The starting design is an antibody Fv whose heavy chain (HC) and light chain (LC) sit together on a largely helical patch of its target, a DUF1858 domain-containing protein from Eubacteriales.

Target sequence: MKTLRMNQTVYEATEKYPELIHIIAGWGYPQIRNSYLRRLMGSRYTIGEAISQLDLDKSAIIESLKRNGFEIINDPKPKYKN

Starting Fv: VH: QVQLQESGPGLVKPSETLSLTCTVSGFSVSDHYWHWVRQAPGKGLEWLGVILNEETPDYNTPFTSRLTISVDTSKNQFSLKLSSVTAADTAVYYCARDYDFAFDHWGQGTLVTVSS VL: EIVLTQSPDFQSVTPKEKVTITCRASQSVLALLHWYQQKPDQSPKLLIKHTNELHSGIPSRFSGSGSGTDFTLTINSLEAEDAATYYCQQLASPPLTFGQGTKLEIK

Modelled complex:
């Protein structure tokens, strides 16, 4: 099973799972194929932050990733009380 | 200190190839992304492309068939070739260093005139 | 291609006044927007990176703000040396593009 965390950077995720480049491009974000932009996004954004900032449908994205064999970890809070 | 200096012919005939070199000092050309930007007289800035080392360059769309950007690590230089030039390619050409995804150092620029 | 539209194209300003320049993107560029200053016959100079991060050596009278599609460069007490053309640049989607420029002149 492939595991993907919403608090991973875009660069970390696409380096670990290169198939994500094609999957994410298919969501209508073809810019992800550009390695310069992937490195830029990796210096500035996690996957969760990029989805939110690009105004993408988070539920649809998570469902698409699950269909492609990814287990999604999207709890941004630590286990401890705030 | 990082310094960048553009060099090449200032006059190019139509249909020929514009060829420029950026000489880098103070840093290794293999350690950064490098950009070419141009500015037609009295006009704004136009990004041409970017390269990192031996990786495939990324070119601005209208230039993909005419533009080649390359790196020469032995001379600590990177270069631009633009084929089939017209008067519309008359501009000041700048090389720039990419640091933290911003262009923090620019060459002084070199004017290239395309004229018969 | 993302088009950046700056406003105003030109402004004549008095020293010590506050100046604002806007940059509007045709679609969201997140916070991936920079500002450059260019004086006549000189190369562009980086002022602000990533919307609001002041570049090393740039005076604190310069600041940036915004997100998404609407961005502002502010000069908080104009000095005579600030007479220049200012450009915004986006990095969210290739090709990288610049705004058309805003020229500031001293009255």
């Amino acid at each position: 099973m492939k595991t993907l965390r919403m608090n991973q950077t875009v660069y970390e995720a696409t380096e670990k799972y290169p198939e994500l480049i094609h999957i994410i491009a298919g969501w209508g974000y073809p810019q992800i194929r550009n390695s310069y932009l992937r490195r830029l996004m990796g210096s500035r954004y996690t996957i969760g932050e990029a989805i939110s900032q690009l105004d993408l449908d988070k539920s649809a994205i998570i469902e698409s990733l699950k269909r492609n064999g990814f287990e999604i970890i999207n709890d941004p809070k630590p286990k401890y009380k705030n | 200190q990082v310094q960048l200096q553009e060099s090449g012919p200032g006059l190019v005939k139509p249909s020929e190839t514009l060829s420029l070199t950026c000489t880098v000092s103070g840093f290794s050309v293999s350690d950064h992304y490098w950009h070419w930007v141009r500015q037609a007289p009295g006009k704004g800035l136009e990004w041409l492309g970017v390269i990192l080392n031996e990786e495939t360059p990324d070119y601005n769309t209208p230039f993909t068939s005419r533009l080649t950007i390359s790196v020469d690590t032995s001379k600590n230089q990177f270069s631009l070739k633009l084929s089939s030039v017209t008067a519309a390619d008359t501009a000041v050409y700048y090389c720039a260093r990419d640091y933290d995804f911003a262009f923090d150092h620019w060459g002084q620029g070199t004017l290239v005139t395309v004229s018969s | 291609e993302i088009v950046l539209t700056q406003s105003p194209d030109f402004q004549s300003v008095t020293p010590k006044e506050k100046v604002t320049i806007t940059c509007r993107a045709s679609q969201s560029v997140l916070a991936l927007l920079h500002w450059y200053q260019q004086k006549p016959d000189q190369s562009p100079k980086l002022l602000i990176k990533h919307t609001n991060e002041l570049h090393s050596g740039i005076p604190s009278r310069f600041s940036g703000s915004g997100s998404g599609t609407d961005f502002t460069l502010t000069i908080n007490s104009l000095e005579a040396e600030d007479a220049a053309t200012y450009y915004c640049q986006q990095l969210a989607s290739p090709p990288l593009t610049f705004g058309q420029g805003t020229k500031l002149e001293i009255k």

Binder residues carry an HC or LC prefix and are numbered sequentially along each chain; residues without a prefix belong to the target. Side chains from both antibody chains surround Tyr36, which hydrogen-bonds to HC Asp98. HC Glu55 and LC Glu53 form salt bridges with Arg39 and Arg44, respectively, while CDR-L1 lies against Leu40, Tyr45 and Gln53.

Nothing here is measured: the structures are predicted, and each effect on binding is a computed judgment of the modelled interface. Each mutant is built on and compared with the template, the best design so far, and its substitutions carry forward only if it becomes the new template.

## HC D58L and LC H50L

What happens when leucines replace HC Asp58, which hydrogen-bonds to Asn34, and LC His50, which rests on Arg44?

Predicted affinity falls. HC Leu58 meets Leu37 instead, LC Leu50 hardly reaches Arg44, and the LC Glu53 salt bridge disappears. New hydrogen bonds to Ser35 elsewhere apparently cannot offset the lost polar contacts.

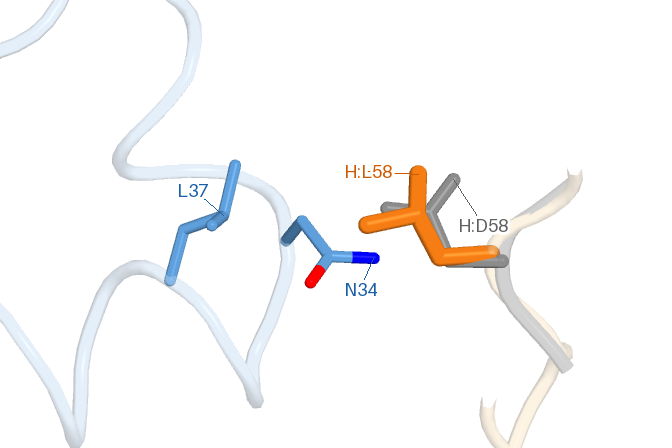
HC D58L is shown near Asn34 and Leu37, with the old side chain gray, the new one orange and target residues blue. The close-ups each come from a single predicted structure, whose polar contacts are dashed; the text goes by what most predictions agree on, which may be fewer bonds.

## HC F101Y and LC L30H

HC Phe101 touches Tyr36, Arg39 and Leu40, and LC Leu30 touches Tyr45 and Gln53. How do tyrosine and histidine fare in their places?

The pair is predicted to be very harmful, and no reliable pose emerges. Both add polarity to nonpolar side chains, which may disturb packing, but their effects cannot be separated.

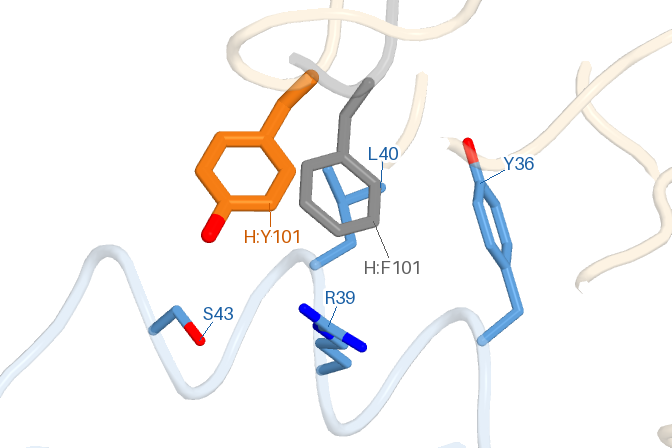
HC F101Y is shown with Tyr36, Arg39, Leu40 and Ser43.

## LC A92N

LC Ala92 only grazes Tyr29, Gln31 and Leu37. What does asparagine do here?

Predicted affinity rises, and this mutant becomes the template. LC Asn92 lies against Tyr29 and hydrogen-bonds to it, while its backbone bonds to Gln31. The longer, polar side chain seems to reach a partner that alanine leaves unused.

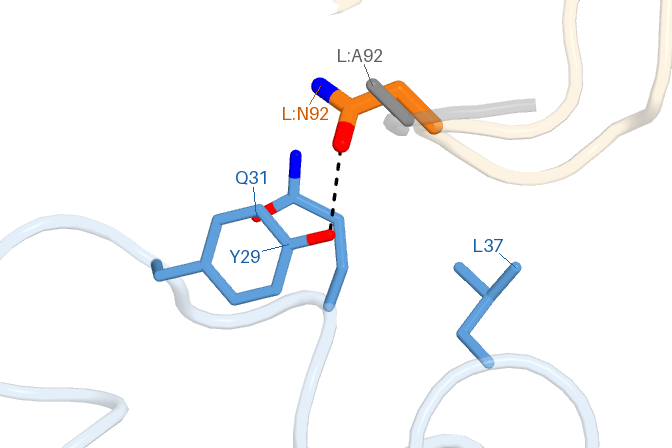
LC A92N appears beside Tyr29, Gln31 and Leu37.

## LC L32F

What if LC Leu32, now resting on Leu40, becomes phenylalanine?

The substitution is predicted to be helpful and joins the template. LC Phe32 contacts Leu40, Met41 and Tyr45, so its broad ring probably covers this hydrophobic patch more fully.

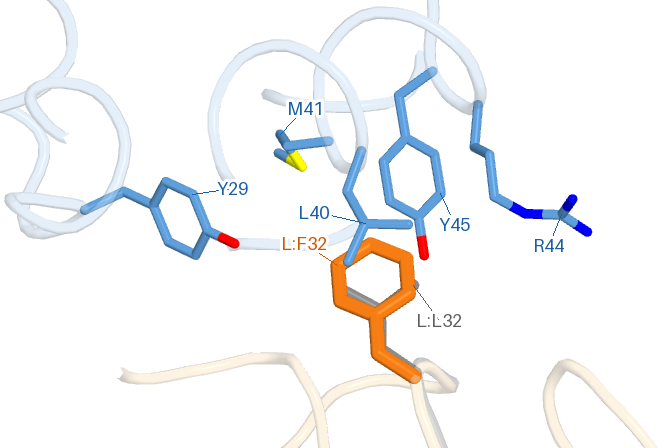
LC L32F is drawn with Tyr29, Leu40, Met41, Arg44 and Tyr45.

## HC D100K and LC L91W

In the template, HC Asp100 forms a salt bridge with Arg44 and LC Leu91 touches Tyr36. What follows when they become lysine and tryptophan?

Predicted affinity falls sharply, and the Fv cannot be placed with confidence. Lysine may repel Arg44, tryptophan may crowd Tyr36, or both.

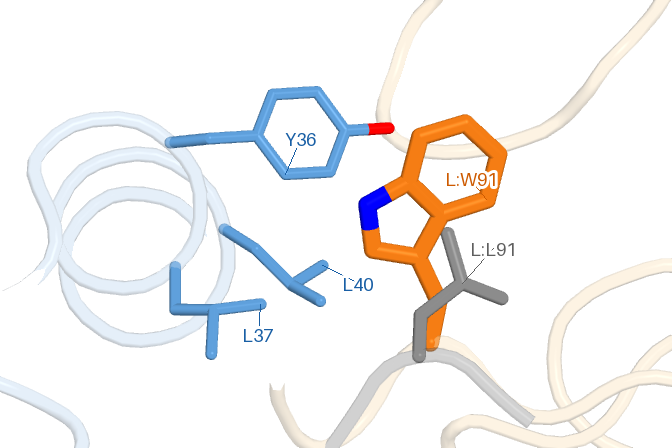
LC L91W is laid onto the template's pose beside Tyr36, Leu37 and Leu40.

## LC N92F and LC L96F

How does phenylalanine serve in place of both LC Asn92, bonded to Tyr29 and Gln31, and LC Leu96, which touches Tyr36?

The combination is predicted to be very harmful. LC Phe92 touches the same partners without hydrogen bonds, and LC Phe96 meets Tyr36 and Leu37. Several HC contacts with Arg39 also vanish, suggesting that the added bulk shifts the interface.

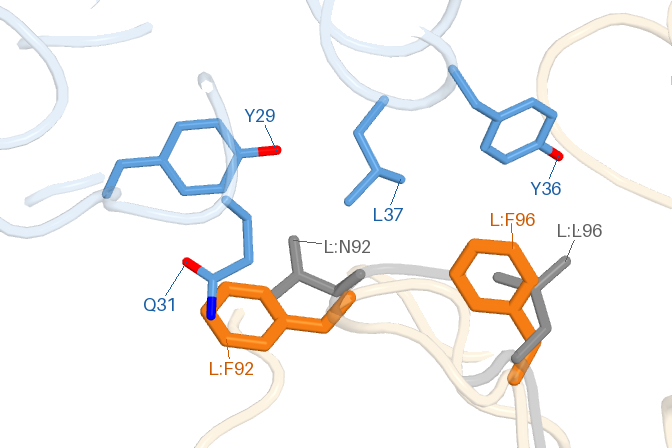
LC N92F and LC L96F appear with Tyr29, Gln31, Tyr36 and Leu37.

## HC H35M

HC His35 sits against Tyr36. What does a flexible methionine change?

Predicted affinity falls. HC Met35 makes no lasting contact with the target, although LC Leu30 picks up Gln53. The rigid histidine ring likely supports Tyr36 better.

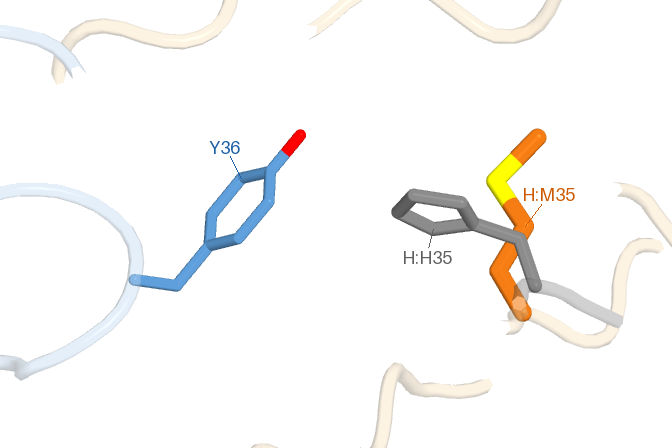
HC H35M is shown next to Tyr36.

## HC D98P and LC L91D

HC Asp98 hydrogen-bonds to Tyr36, and LC Leu91 lies against the same residue. What comes of proline and aspartate, respectively?

Predicted affinity falls steeply, leaving no dependable pose. Proline cannot supply the side-chain hydrogen bond and may bend CDR-H3, while the new aspartate could bury a charge beside the ring.

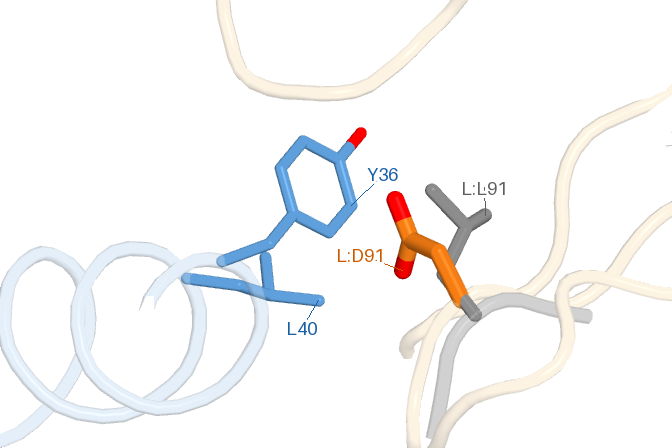
LC L91D is overlaid on the template's pose with Tyr36 and Leu40.

## LC F32W

LC Phe32 covers Leu40, Met41 and Tyr45. How does the larger tryptophan compare?

It is predicted to be very harmful. LC Trp32 touches Tyr29, Met41 and Tyr45 and even hydrogen-bonds to Tyr45, but it leaves Leu40, and LC Leu91 loses Tyr36. The double ring probably cannot sit where phenylalanine does.

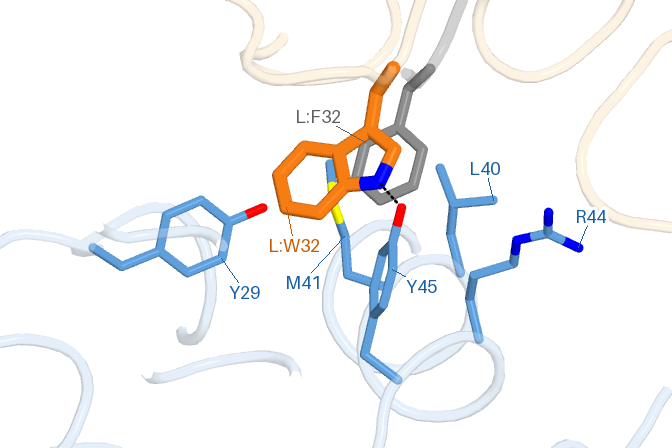
LC F32W appears among Tyr29, Leu40, Met41, Arg44 and Tyr45.

## LC F32M

What if methionine replaces LC Phe32 on the same patch?

Predicted affinity falls a long way. LC Met32 still reaches Leu40, Met41 and Tyr45, though LC Leu96 loses Tyr36. These contacts hardly explain so large a drop; a flat, rigid ring may simply fit more snugly.

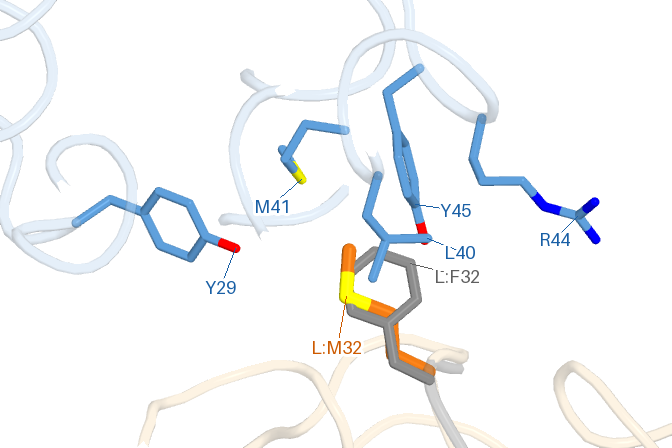
LC F32M is shown with Tyr29, Leu40, Met41, Arg44 and Tyr45.

## LC N92L

LC Asn92 hydrogen-bonds to Tyr29 and, through its backbone, to Gln31. What does the similarly sized leucine do?

It is predicted to be strongly harmful. LC Leu92 loses both bonds and only brushes Tyr29, Leu37, Met41 and Leu54. Asparagine's advantage therefore seems to lie in its polar amide more than its size.

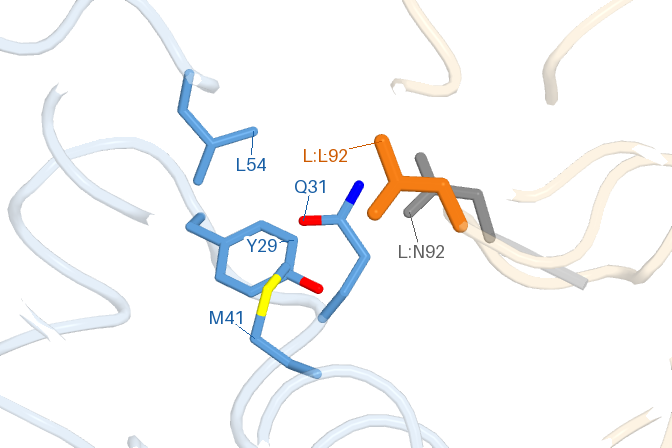
LC N92L is drawn with Tyr29, Gln31, Met41 and Leu54.

## HC D98E

HC Asp98 both touches Tyr36 and hydrogen-bonds to it. What happens with glutamate, the same charge on a longer arm?

Predicted affinity falls sharply. There is no trustworthy pose to inspect, but the extra methylene may push the carboxylate out of bonding position.

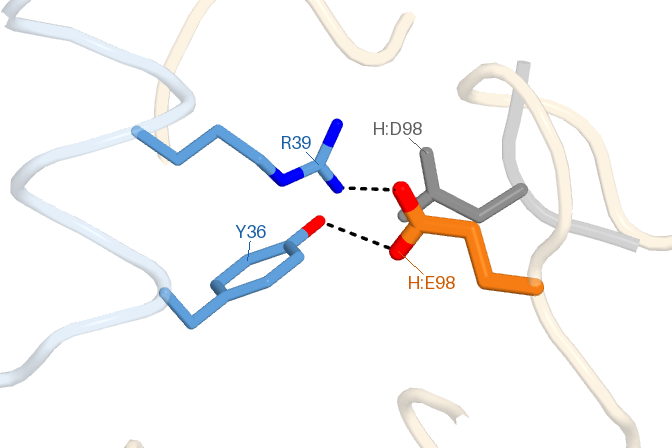
HC D98E appears beside Tyr36 and Arg39.

## HC D98G

And if HC Asp98, the partner of Tyr36, becomes glycine?

This too is predicted to be very harmful, with the pose uncertain. Glycine removes the bonding group and may loosen the loop. Together with glutamate, it suggests that both the carboxylate and its exact reach matter.

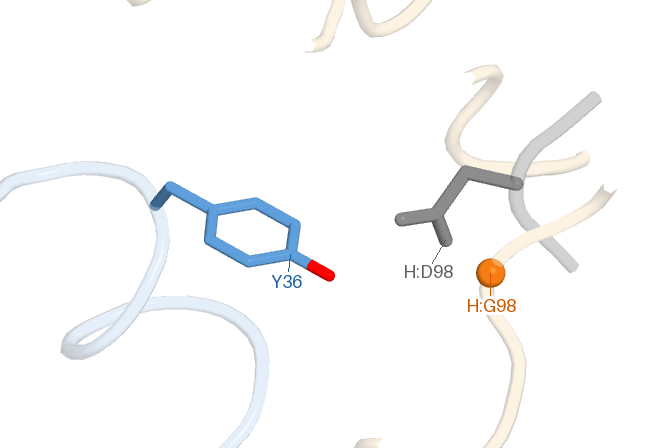
HC D98G is shown with Tyr36.

## HC D58N and LC L30S

HC Asp58 hydrogen-bonds to Asn34, and LC Leu30 now rests on Tyr29. How do asparagine and serine fare there?

Predicted affinity falls greatly, and the complex has no settled arrangement. The cause could be the lost charge, the lost hydrophobic surface, or both.

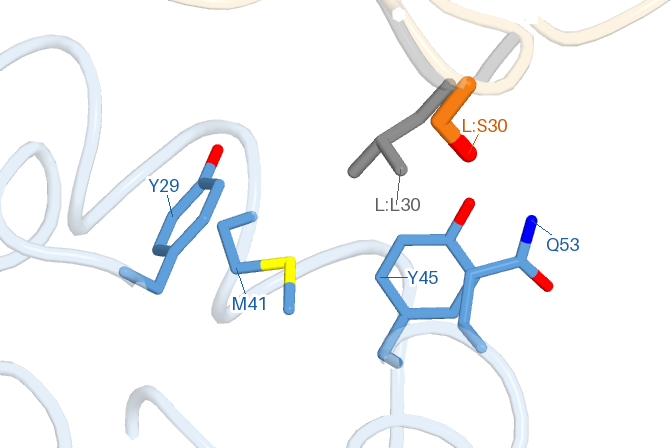
LC L30S is laid onto the template's pose near Tyr29, Met41, Tyr45 and Gln53.

## LC F32Y

What does adding a hydroxyl do to LC Phe32, in its seat on Leu40, Met41 and Tyr45?

Tyrosine is predicted to be very harmful. LC Tyr32 keeps Leu40 and Tyr45 but trades Met41 for Arg44. The salt bridges of HC Glu55 and LC Glu53 break, as does the hydrogen bond from HC Tyr33 to Arg39. Accommodating the hydroxyl may displace the ring and its surroundings.

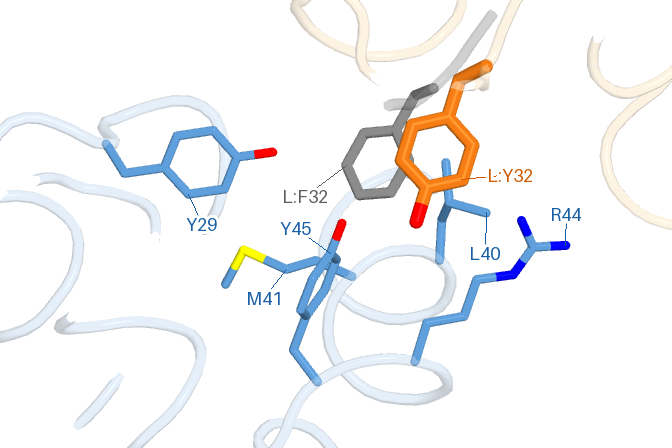
LC F32Y is drawn among Tyr29, Leu40, Met41, Arg44 and Tyr45.

## HC Y33V and LC P94F

HC Tyr33 touches Tyr36 and Arg39, hydrogen-bonding to the latter, while LC Pro94 now touches Leu37. What happens when they become valine and phenylalanine?

Predicted affinity rises, and both enter the template. HC Val33 keeps only Tyr36, whereas LC Phe94 spans Asn34, Tyr36 and Leu37. LC Leu91 and LC Leu96 lose Tyr36. The new ring plausibly outweighs these losses, though neither substitution is tested alone.

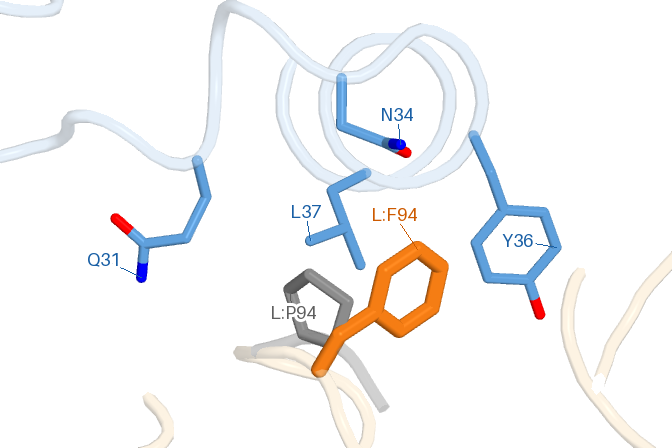
LC P94F appears with Gln31, Asn34, Tyr36 and Leu37.

## HC V33Y and LC H50E

What if HC Val33, touching Tyr36, returns to tyrosine while LC His50, against Arg44, becomes glutamate?

The pair is predicted to be helpful and makes the new template. HC Tyr33 regains its contact and hydrogen bond with Arg39. LC Glu50 forms a salt bridge with Arg44 as LC Glu53 gives one up, and Arg44 also bonds to the HC Asp100 backbone. Either substitution may contribute, evidently enough to offset the positive LC Lys49 now close to Arg44.

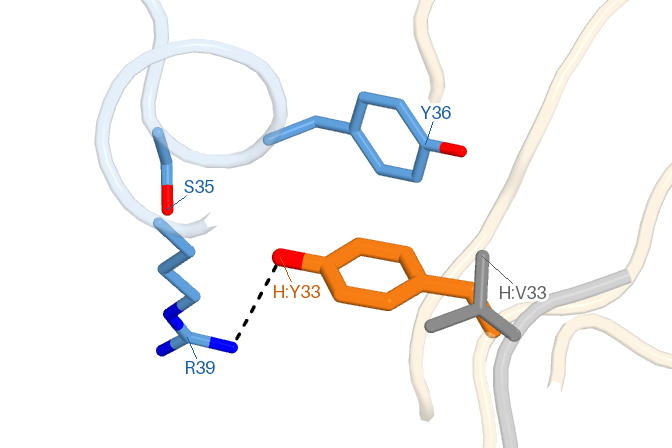
HC V33Y is shown beside Ser35, Tyr36 and Arg39.

## HC D58G and LC E50H

HC Asp58 bonds to Asn34, and LC Glu50 pairs with Arg44. What do glycine and histidine bring?

Predicted affinity falls sharply. HC Gly58 scarcely meets Asn34 or Leu37, and LC His50 holds no steady contact. The hydrogen bonds from HC Tyr33 to Arg39 and from the HC Asp100 backbone to Arg44 also go. Removing two polar anchors probably loosens the wider interface.

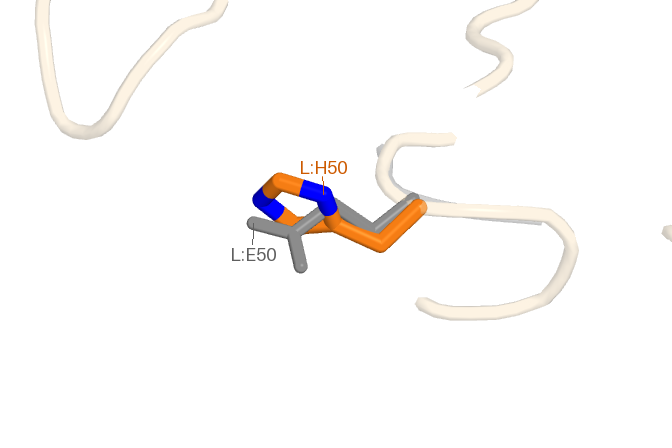
LC E50H is shown with the template laid onto the mutant's pose and no target residue near enough to draw.

## The best design and what the target favors

The best design overall is the template produced by HC V33Y and LC H50E. It differs from the start by LC L32F, LC H50E, LC A92N and LC P94F, with a confidently modelled interface and much higher predicted affinity.

Its sequence: VH: QVQLQESGPGLVKPSETLSLTCTVSGFSVSDHYWHWVRQAPGKGLEWLGVILNEETPDYNTPFTSRLTISVDTSKNQFSLKLSSVTAADTAVYYCARDYDFAFDHWGQGTLVTVSS VL: EIVLTQSPDFQSVTPKEKVTITCRASQSVLAFLHWYQQKPDQSPKLLIKETNELHSGIPSRFSGSGSGTDFTLTINSLEAEDAATYYCQQLNSFPLTFGQGTKLEIK

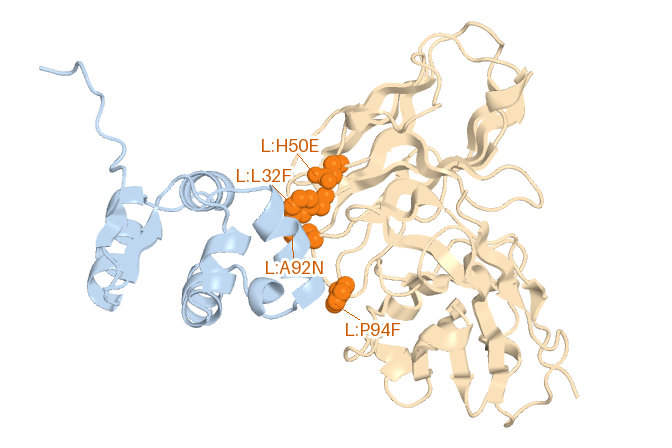
The whole final complex shows the target in pale blue and the binder in pale orange, with side chains that differ from the start as orange spheres.

The predictions favor enclosing Tyr36 with a short hydrogen-bonding acid, HC Asp98, and the rings of HC Tyr33, HC His35, HC Phe101 and LC Phe94. The patch of Leu40, Met41 and Tyr45 prefers the plain aromatic ring of LC Phe32. Around these, the favored partners are polar: LC Asn92 for Tyr29 and Gln31, HC Asp58 for Asn34, HC Tyr33 for Arg39, and the acids LC Glu50 and HC Asp100 for Arg44.

The evidence is clearest where substitutions stand alone. There the predictions advise against lengthening or removing the side chain of HC Asp98, replacing HC His35 with methionine, making LC Asn92 hydrophobic, or exchanging LC Phe32 for something larger, more flexible or more polar.